Substitutions in an antibody Fv against 5-carboxymethyl-2-hydroxymuconate isomerase

A glutamate stood out at the edge of the binding site, a negative charge at the end of a helical face rich in alanine. A nearby loop bearing prolines completed this patch of the target, 5-carboxymethyl-2-hydroxymuconate isomerase from Roseobacteraceae.

Target sequence: MPHLTLEHSAPLAESHDLQALCQALFDSLAALPEVPNPSSLKIRTIPCPVWVIGSEPSSFVHGTLLALPGRTDAQKAAMTAAVISTLSEFLPDVGSLSVNFGVLDAAYDKRTL

Starting Fv: VH: QVQLQESGPGLVKPSETLSLTCTVSGFPVKNQLWHWVRQAPGKGLEWLGVIFPEGYVDYNTPFTSRLTISVDTSKNQFSLKLSSVTAADTAVYYCARSRSNYFDHWGQGTLVTVSS VL: EIVLTQSPDFQSVTPKEKVTITCRASQSVRKHLHWYQQKPDQSPKLLIKHASTLASGIPSRFSGSGSGTDFTLTINSLEAEDAATYYCQQGYDYPFTFGQGTKLEIK

Structure prediction before any mutation:
Amino acid sequence: MPHLTLEHSAPLAESHDLQALCQALFDSLAALPEVPNPSSLKIRTIPCPVWVIGSEPSSFVHGTLLALPGRTDAQKAAMTAAVISTLSEFLPDVGSLSVNFGVLDAAYDKRTL
Amino acid sequence: QVQLQESGPGLVKPSETLSLTCTVSGFPVKNQLWHWVRQAPGKGLEWLGVIFPEGYVDYNTPFTSRLTISVDTSKNQFSLKLSSVTAADTAVYYCARSRSNYFDHWGQGTLVTVSS
Amino acid sequence: EIVLTQSPDFQSVTPKEKVTITCRASQSVRKHLHWYQQKPDQSPKLLIKHASTLASGIPSRFSGSGSGTDFTLTINSLEAEDAATYYCQQGYDYPFTFGQGTKLEIK
Repeated sequence: MPHLTLEHSAPLAESHDLQALCQALFDSLAALPEVPNPSSLKIRTIPCPVWVIGSEPSSFVHGTLLALPGRTDAQKAAMTAAVISTLSEFLPDVGSLSVNFGVLDAAYDKRTL
Repeated sequence: QVQLQESGPGLVKPSETLSLTCTVSGFPVKNQLWHWVRQAPGKGLEWLGVIFPEGYVDYNTPFTSRLTISVDTSKNQFSLKLSSVTAADTAVYYCARSRSNYFDHWGQGTLVTVSS
Repeated sequence: EIVLTQSPDFQSVTPKEKVTITCRASQSVRKHLHWYQQKPDQSPKLLIKHASTLASGIPSRFSGSGSGTDFTLTINSLEAEDAATYYCQQGYDYPFTFGQGTKLEIK
């Protein structure tokens, strides 16, 4: 049930192919044993039209990766590593790249057609 | 065009510390998964450990008390230290990068002999 | 720790024959099983990832199959340059482990 949300400095959407980035992230996560059901992956971007970061270049992507409980620390680290390595390869010129793992509440519901 | 190259002393005395460096070319060392794998002469491959982008390490069980893997981003390198070596630690040592959970790039390997 | 057992340990084969190498895992690794070729005095080289996906630049005579605990590397129409040692590796869980290796020689 992993959800990956990429918050980013808004100009990035004009300078990079973010749909291709989402597909690259999907492929990277889908290849992990920590993601046993890749059809449950949902990846999206959120442009931030106003931002400040403390470094140059003044551009960023921050990923929030949410998944159900039950993974060990090593398993969570493998998932965040896949995200950050893919971001780094796709976005070599972006000033700040980061990702954090969050645990979804067990009270999680879905419906798929 | 990613290239990995091991370097370090080829001979180490018993009880001392084996120290190797892997220099990464054509790609930043930051934000990747870096591994050490060794191969005793005439034997198979043995995974030693990994360092993750955030600095977490996971070491193979026999090495947890003796092994240290670290990254130096300023030199674009990562390293291995194995303390209290014996003749059983004589091997070719490889540095490697994993993609997902397989090794897509390997160094050339460096022979380290543990002998008095 | 997941133990990988390859069979055979050694095989002497005639060029153009089909060669089959097996790898058995002590527990399911699903499709997270990879194959490497190592020639004398060289680094390992990735052949097959995720049980059946051919790595970039690998000749189509190599193929892989299997899931769970039983995996096979196949070389259709062996060539002289395929004389090497072959290793399976699981990436399902840490510690990552390798099979003991299968050495192929040409008759």

All structures and effects on binding were computational predictions, and none was measured. Residues were numbered sequentially along each chain, not by an antibody convention. Each variant was built on the best design so far, called the template.

1. The substitution Y56→T replaced a heavy-chain tyrosine in CDR-H2 that lay against target A77. Its predicted effect on affinity was detrimental, and the template was kept. The variant could not be placed reliably on the target. In this setting, the short threonine probably could not replace the broad surface that the ring offered to the helix.

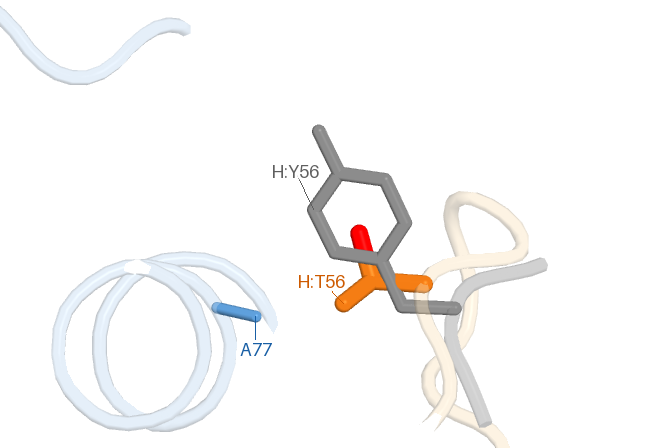
Heavy-chain Y56→T beside target A77, with the old side chain in gray, the new one in orange and the target in blue. In every panel, a dashed line is a polar contact in that particular model; the description keeps to bonds found in a majority of the models.

2. Light-chain G91→K put a long, positive side chain into CDR-L3, where glycine had only grazed target P33. Modelled binding worsened, so glycine stayed. No dependable bound structure emerged. Glycine takes little room and permits unusual backbone angles, so lysine may have crowded or strained the loop.

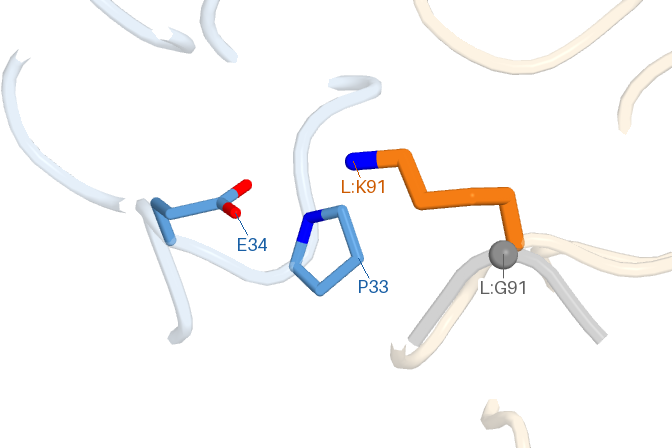
Light-chain G91→K with target P33 and E34.

3. Heavy-chain L33→I exchanged one isomer for another at a CDR-H1 position resting on target A81. The variant was predicted to associate with the target far more readily and became the template. Isoleucine still met A81, while heavy-chain Y56 gained contact with target D73 and heavy-chain S100 lost its hydrogen bond to the backbone of target A31. These changes did not readily explain so large a gain. Isoleucine branches closer to the backbone than leucine and may have seated the heavy chain better against the helix.

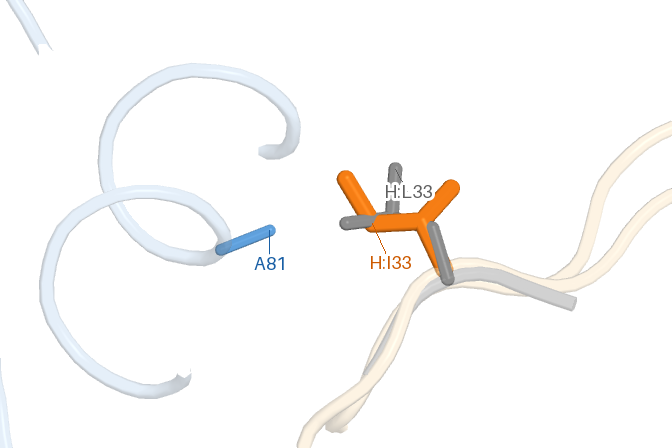
Heavy-chain L33→I with target A81.

4. Heavy-chain Y56→T was made again, now in a template whose tyrosine touched target D73, A74 and A77. The computed effect on affinity was beneficial, and T56 was carried forward. Threonine kept the contact with A77, and heavy-chain F52 came to rest on target A74. Only heavy-chain residue 33 distinguished this variant from the first, so the value of the substitution depended on its background. With isoleucine there, removing the ring may have let CDR-H2 settle closer to the helix.

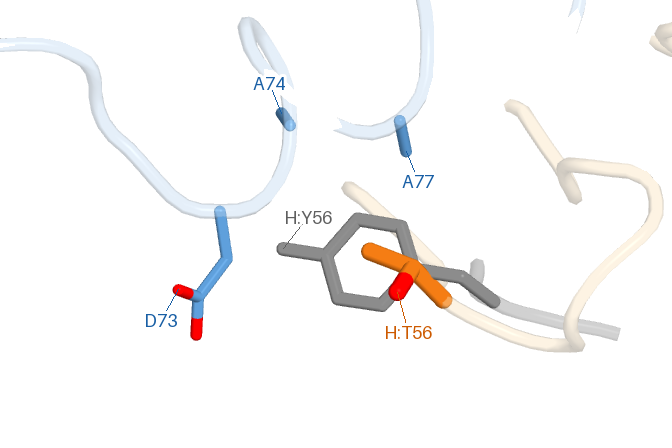
Heavy-chain Y56→T with target D73, A74 and A77.

5. Heavy-chain R99→E reversed the charge of a CDR-H3 residue that formed a salt bridge with target E89. Predicted binding worsened greatly, and arginine was retained. The variant had no trustworthy placement on the target. The likely cause was electrostatic, since an attractive pair had given way to two carboxylates that would repel each other.

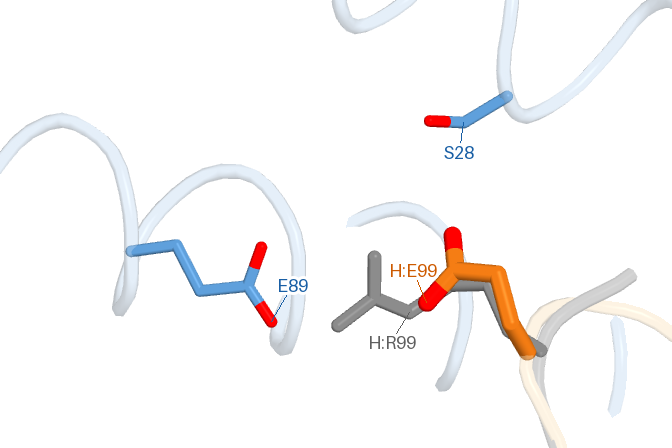
Heavy-chain R99→E, overlaid on the template's pose, with target S28 and E89.

6. Light-chain H32→I placed an aliphatic side chain in CDR-L1, where histidine had leaned on target L32 and P33. The variant was expected to associate far less readily than the template and was set aside. Isoleucine reached P33 but not L32, and light-chain R30 lost its packing against target P36. A flat, polar ring perhaps fitted this loop better than a branched hydrocarbon and helped to position the nearby arginine.

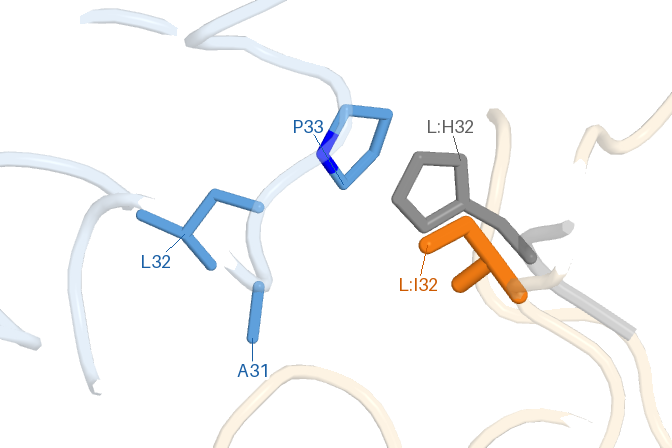
Light-chain H32→I with target A31, L32 and P33.

7. Heavy-chain T56→K lengthened and charged the side chain lying on target A77. The modelled effect on affinity was strongly detrimental, and threonine remained. The complex was too uncertain for new contacts to be assigned. Although target D73 offered a negative charge nearby, confining a flexible lysine against an alanine surface may have cost more than any pairing could return.

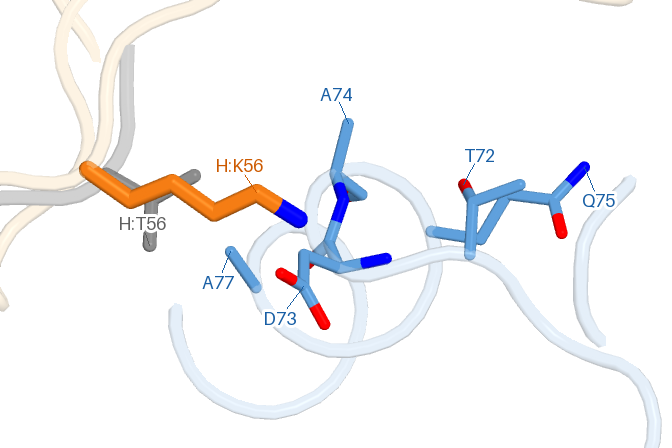
Heavy-chain T56→K, overlaid on the template's pose, with target residues including D73, A74 and A77.

8. Heavy-chain N101→T in CDR-H3 was combined with light-chain Y92→A in CDR-L3. The asparagine had only brushed target L32, P33 and E34, whereas the tyrosine had packed against P33. Computed binding improved, and both substitutions entered the template. T101 now packed against P33, while A92 scarcely reached it. Heavy-chain S100 regained its hydrogen bond to the backbone of target A31. Light-chain R30 moved its hydrogen bond from the backbone of target P36 to that of P33 and also lay against the latter proline. A closer fit around P33 was a plausible reason for the gain, but neither substitution could be credited alone.

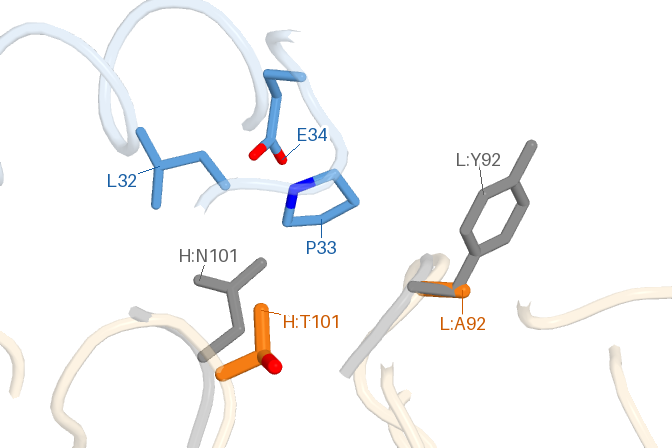
Heavy-chain N101→T and light-chain Y92→A with target L32, P33 and E34.

9. Heavy-chain N31→I and I33→F were made together in CDR-H1. The asparagine had touched target I84 and hydrogen-bonded to target S88, and the isoleucine had covered target A81. Association was predicted to be far less favorable than for the template, and neither substitution was kept. No reliable complex was obtained. Isoleucine at 31 could not supply the side-chain hydrogen bond, and phenylalanine at 33 may have been too bulky, but their effects could not be separated.

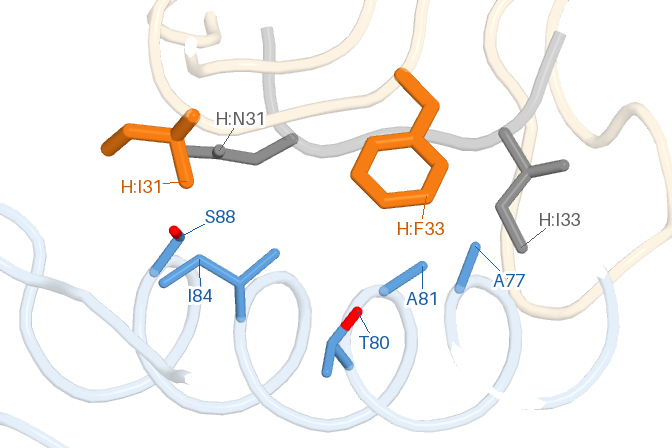
Heavy-chain N31→I and I33→F with target residues including A81, I84 and S88.

10. Heavy-chain S100→R replaced the CDR-H3 serine that hydrogen-bonded to the backbone of target A31. The expected effect on affinity was severely detrimental, so serine stayed. Arginine formed a hydrogen bond to target S28 instead and spread over target S28, A31 and L32. The wider contact apparently did not repay the loss of the backbone bond and the cost of accommodating a large, charged group.

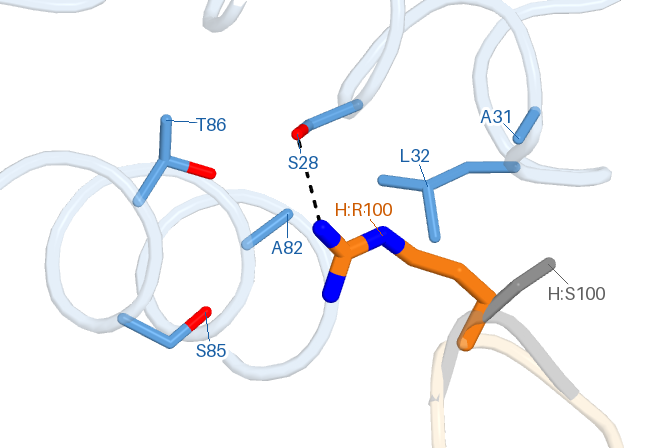
Heavy-chain S100→R with target residues including S28, A31 and L32.

11. Light-chain G91→D introduced a short, acidic side chain at the glycine that skimmed target P33. Binding worsened sharply in the prediction, and the template stood. Aspartate itself hardly met P33, but heavy-chain T101 and light-chain R30 both lost their packing on that proline, and heavy-chain S100 lost its bond to target A31. Since lysine had also been unfavorable here, limited space or backbone geometry was a likelier explanation than the sign of the charge.

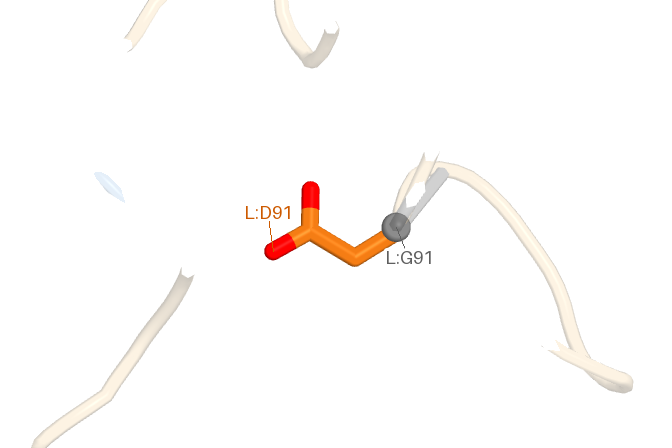
Light-chain G91→D, with no target residue near enough to be drawn.

12. Heavy-chain F52→L removed a CDR-H2 aromatic ring that spanned target A74, A77 and A78. The variant was modelled as associating much less readily than the template, and phenylalanine was retained. Its position on the target remained uncertain. The small methyl groups of alanines leave a shallow hydrophobic surface, which a broad ring probably covered better than leucine could.

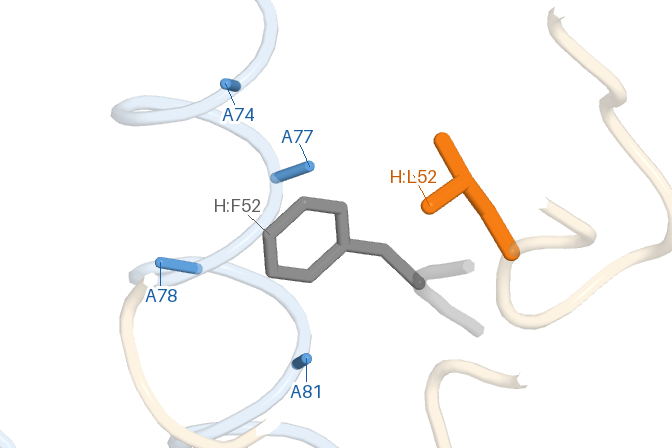
Heavy-chain F52→L with target A74, A77, A78 and A81.

13. Heavy-chain T56→W put the largest aromatic side chain where threonine now touched target D73 and A77. The predicted effect on affinity was highly detrimental, and the template was unchanged. There was no dependable structure from which to read contacts. Tyrosine had been accommodated here earlier, so rings were not excluded outright, but the larger indole may have held the loop away from the helix.

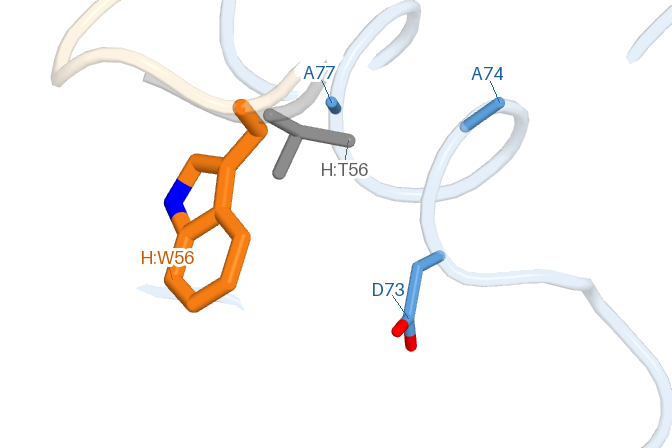
Heavy-chain T56→W, overlaid on the template's pose, with target D73, A74 and A77.

14. Heavy-chain R99→K exchanged the arginine paired with target E89 for another basic residue. Computed binding held about level, and the template kept arginine. Lysine also formed the salt bridge. Together with the result for glutamate, this suggested that positive charge mattered more here than the particular shape of arginine.

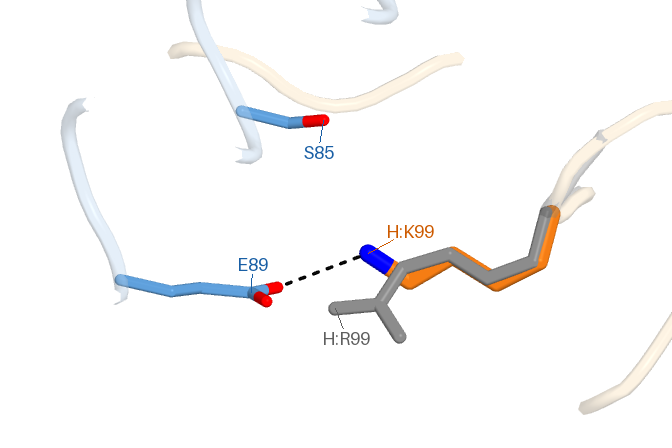
Heavy-chain R99→K with target S85 and E89.

15. Heavy-chain N31→G was paired with heavy-chain R99→E. The asparagine had met target I84 and S88, and the arginine had bridged to target E89. The variant was predicted to associate far less readily than the template and was dropped. It could not be positioned with confidence. The charge reversal had been very damaging alone in an earlier template and could account for this result, so little could be inferred about glycine at 31.

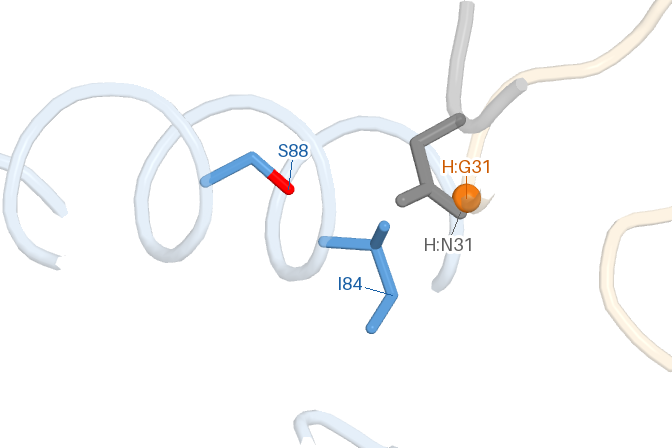
Heavy-chain N31→G with target I84 and S88.

16. Heavy-chain E54→S shortened and neutralized a CDR-H2 residue in marginal contact with target A77 and T80. The modelled effect on affinity was beneficial, and the variant became the template. Serine only grazed A77, so the contacts did not explain the gain. Removing a charge that had no evident partner on the target may have lowered the cost of displacing water at the rim of the interface.

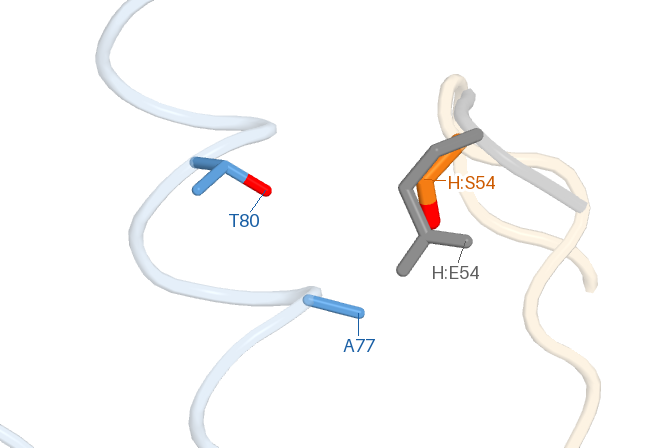
Heavy-chain E54→S with target A77 and T80.

Variant 16 ranked highest overall, with predicted binding far better than that of the starting Fv. It carried heavy-chain L33→I, E54→S, Y56→T and N101→T, together with light-chain Y92→A, and its interface was modelled with confidence.

Final Fv: VH: QVQLQESGPGLVKPSETLSLTCTVSGFPVKNQIWHWVRQAPGKGLEWLGVIFPSGTVDYNTPFTSRLTISVDTSKNQFSLKLSSVTAADTAVYYCARSRSTYFDHWGQGTLVTVSS VL: EIVLTQSPDFQSVTPKEKVTITCRASQSVRKHLHWYQQKPDQSPKLLIKHASTLASGIPSRFSGSGSGTDFTLTINSLEAEDAATYYCQQGADYPFTFGQGTKLEIK

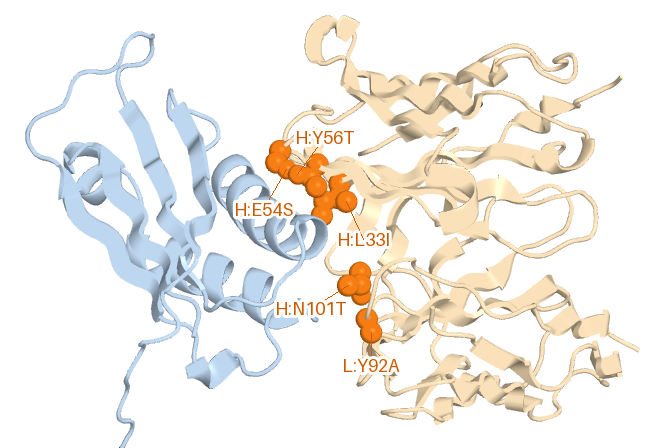
The whole final complex, with the target in pale blue, the binder in pale orange and the side chains that differ from the start as orange spheres.

Along the target's helix, the predictions favored closely fitted heavy-chain side chains: aromatic F52 over target A74, A77 and A78, and isoleucine rather than leucine at 33 over target A81. With I33 present, compact threonine was preferred at heavy-chain 56, where lysine and tryptophan fared poorly, and serine was preferred to glutamate at 54. Heavy-chain P53 and N31 also lined the helix, the latter hydrogen-bonding to target S88, although neither was tested alone. Target E89 called for a positive partner at heavy-chain 99, either arginine or lysine.

Around target A31 and P33, the favored arrangement had a small hydrogen-bonding serine at heavy-chain 100, histidine at light-chain 32 and glycine at light-chain 91, with light-chain R30 bonded to the target backbone. Heavy-chain T101 and light-chain A92 were favored as a pair. The changes to avoid, by these predictions, were a negative charge facing target E89, aliphatic replacements for the rings of heavy-chain F52 and light-chain H32, and larger, charged residues in place of heavy-chain S100 or light-chain G91.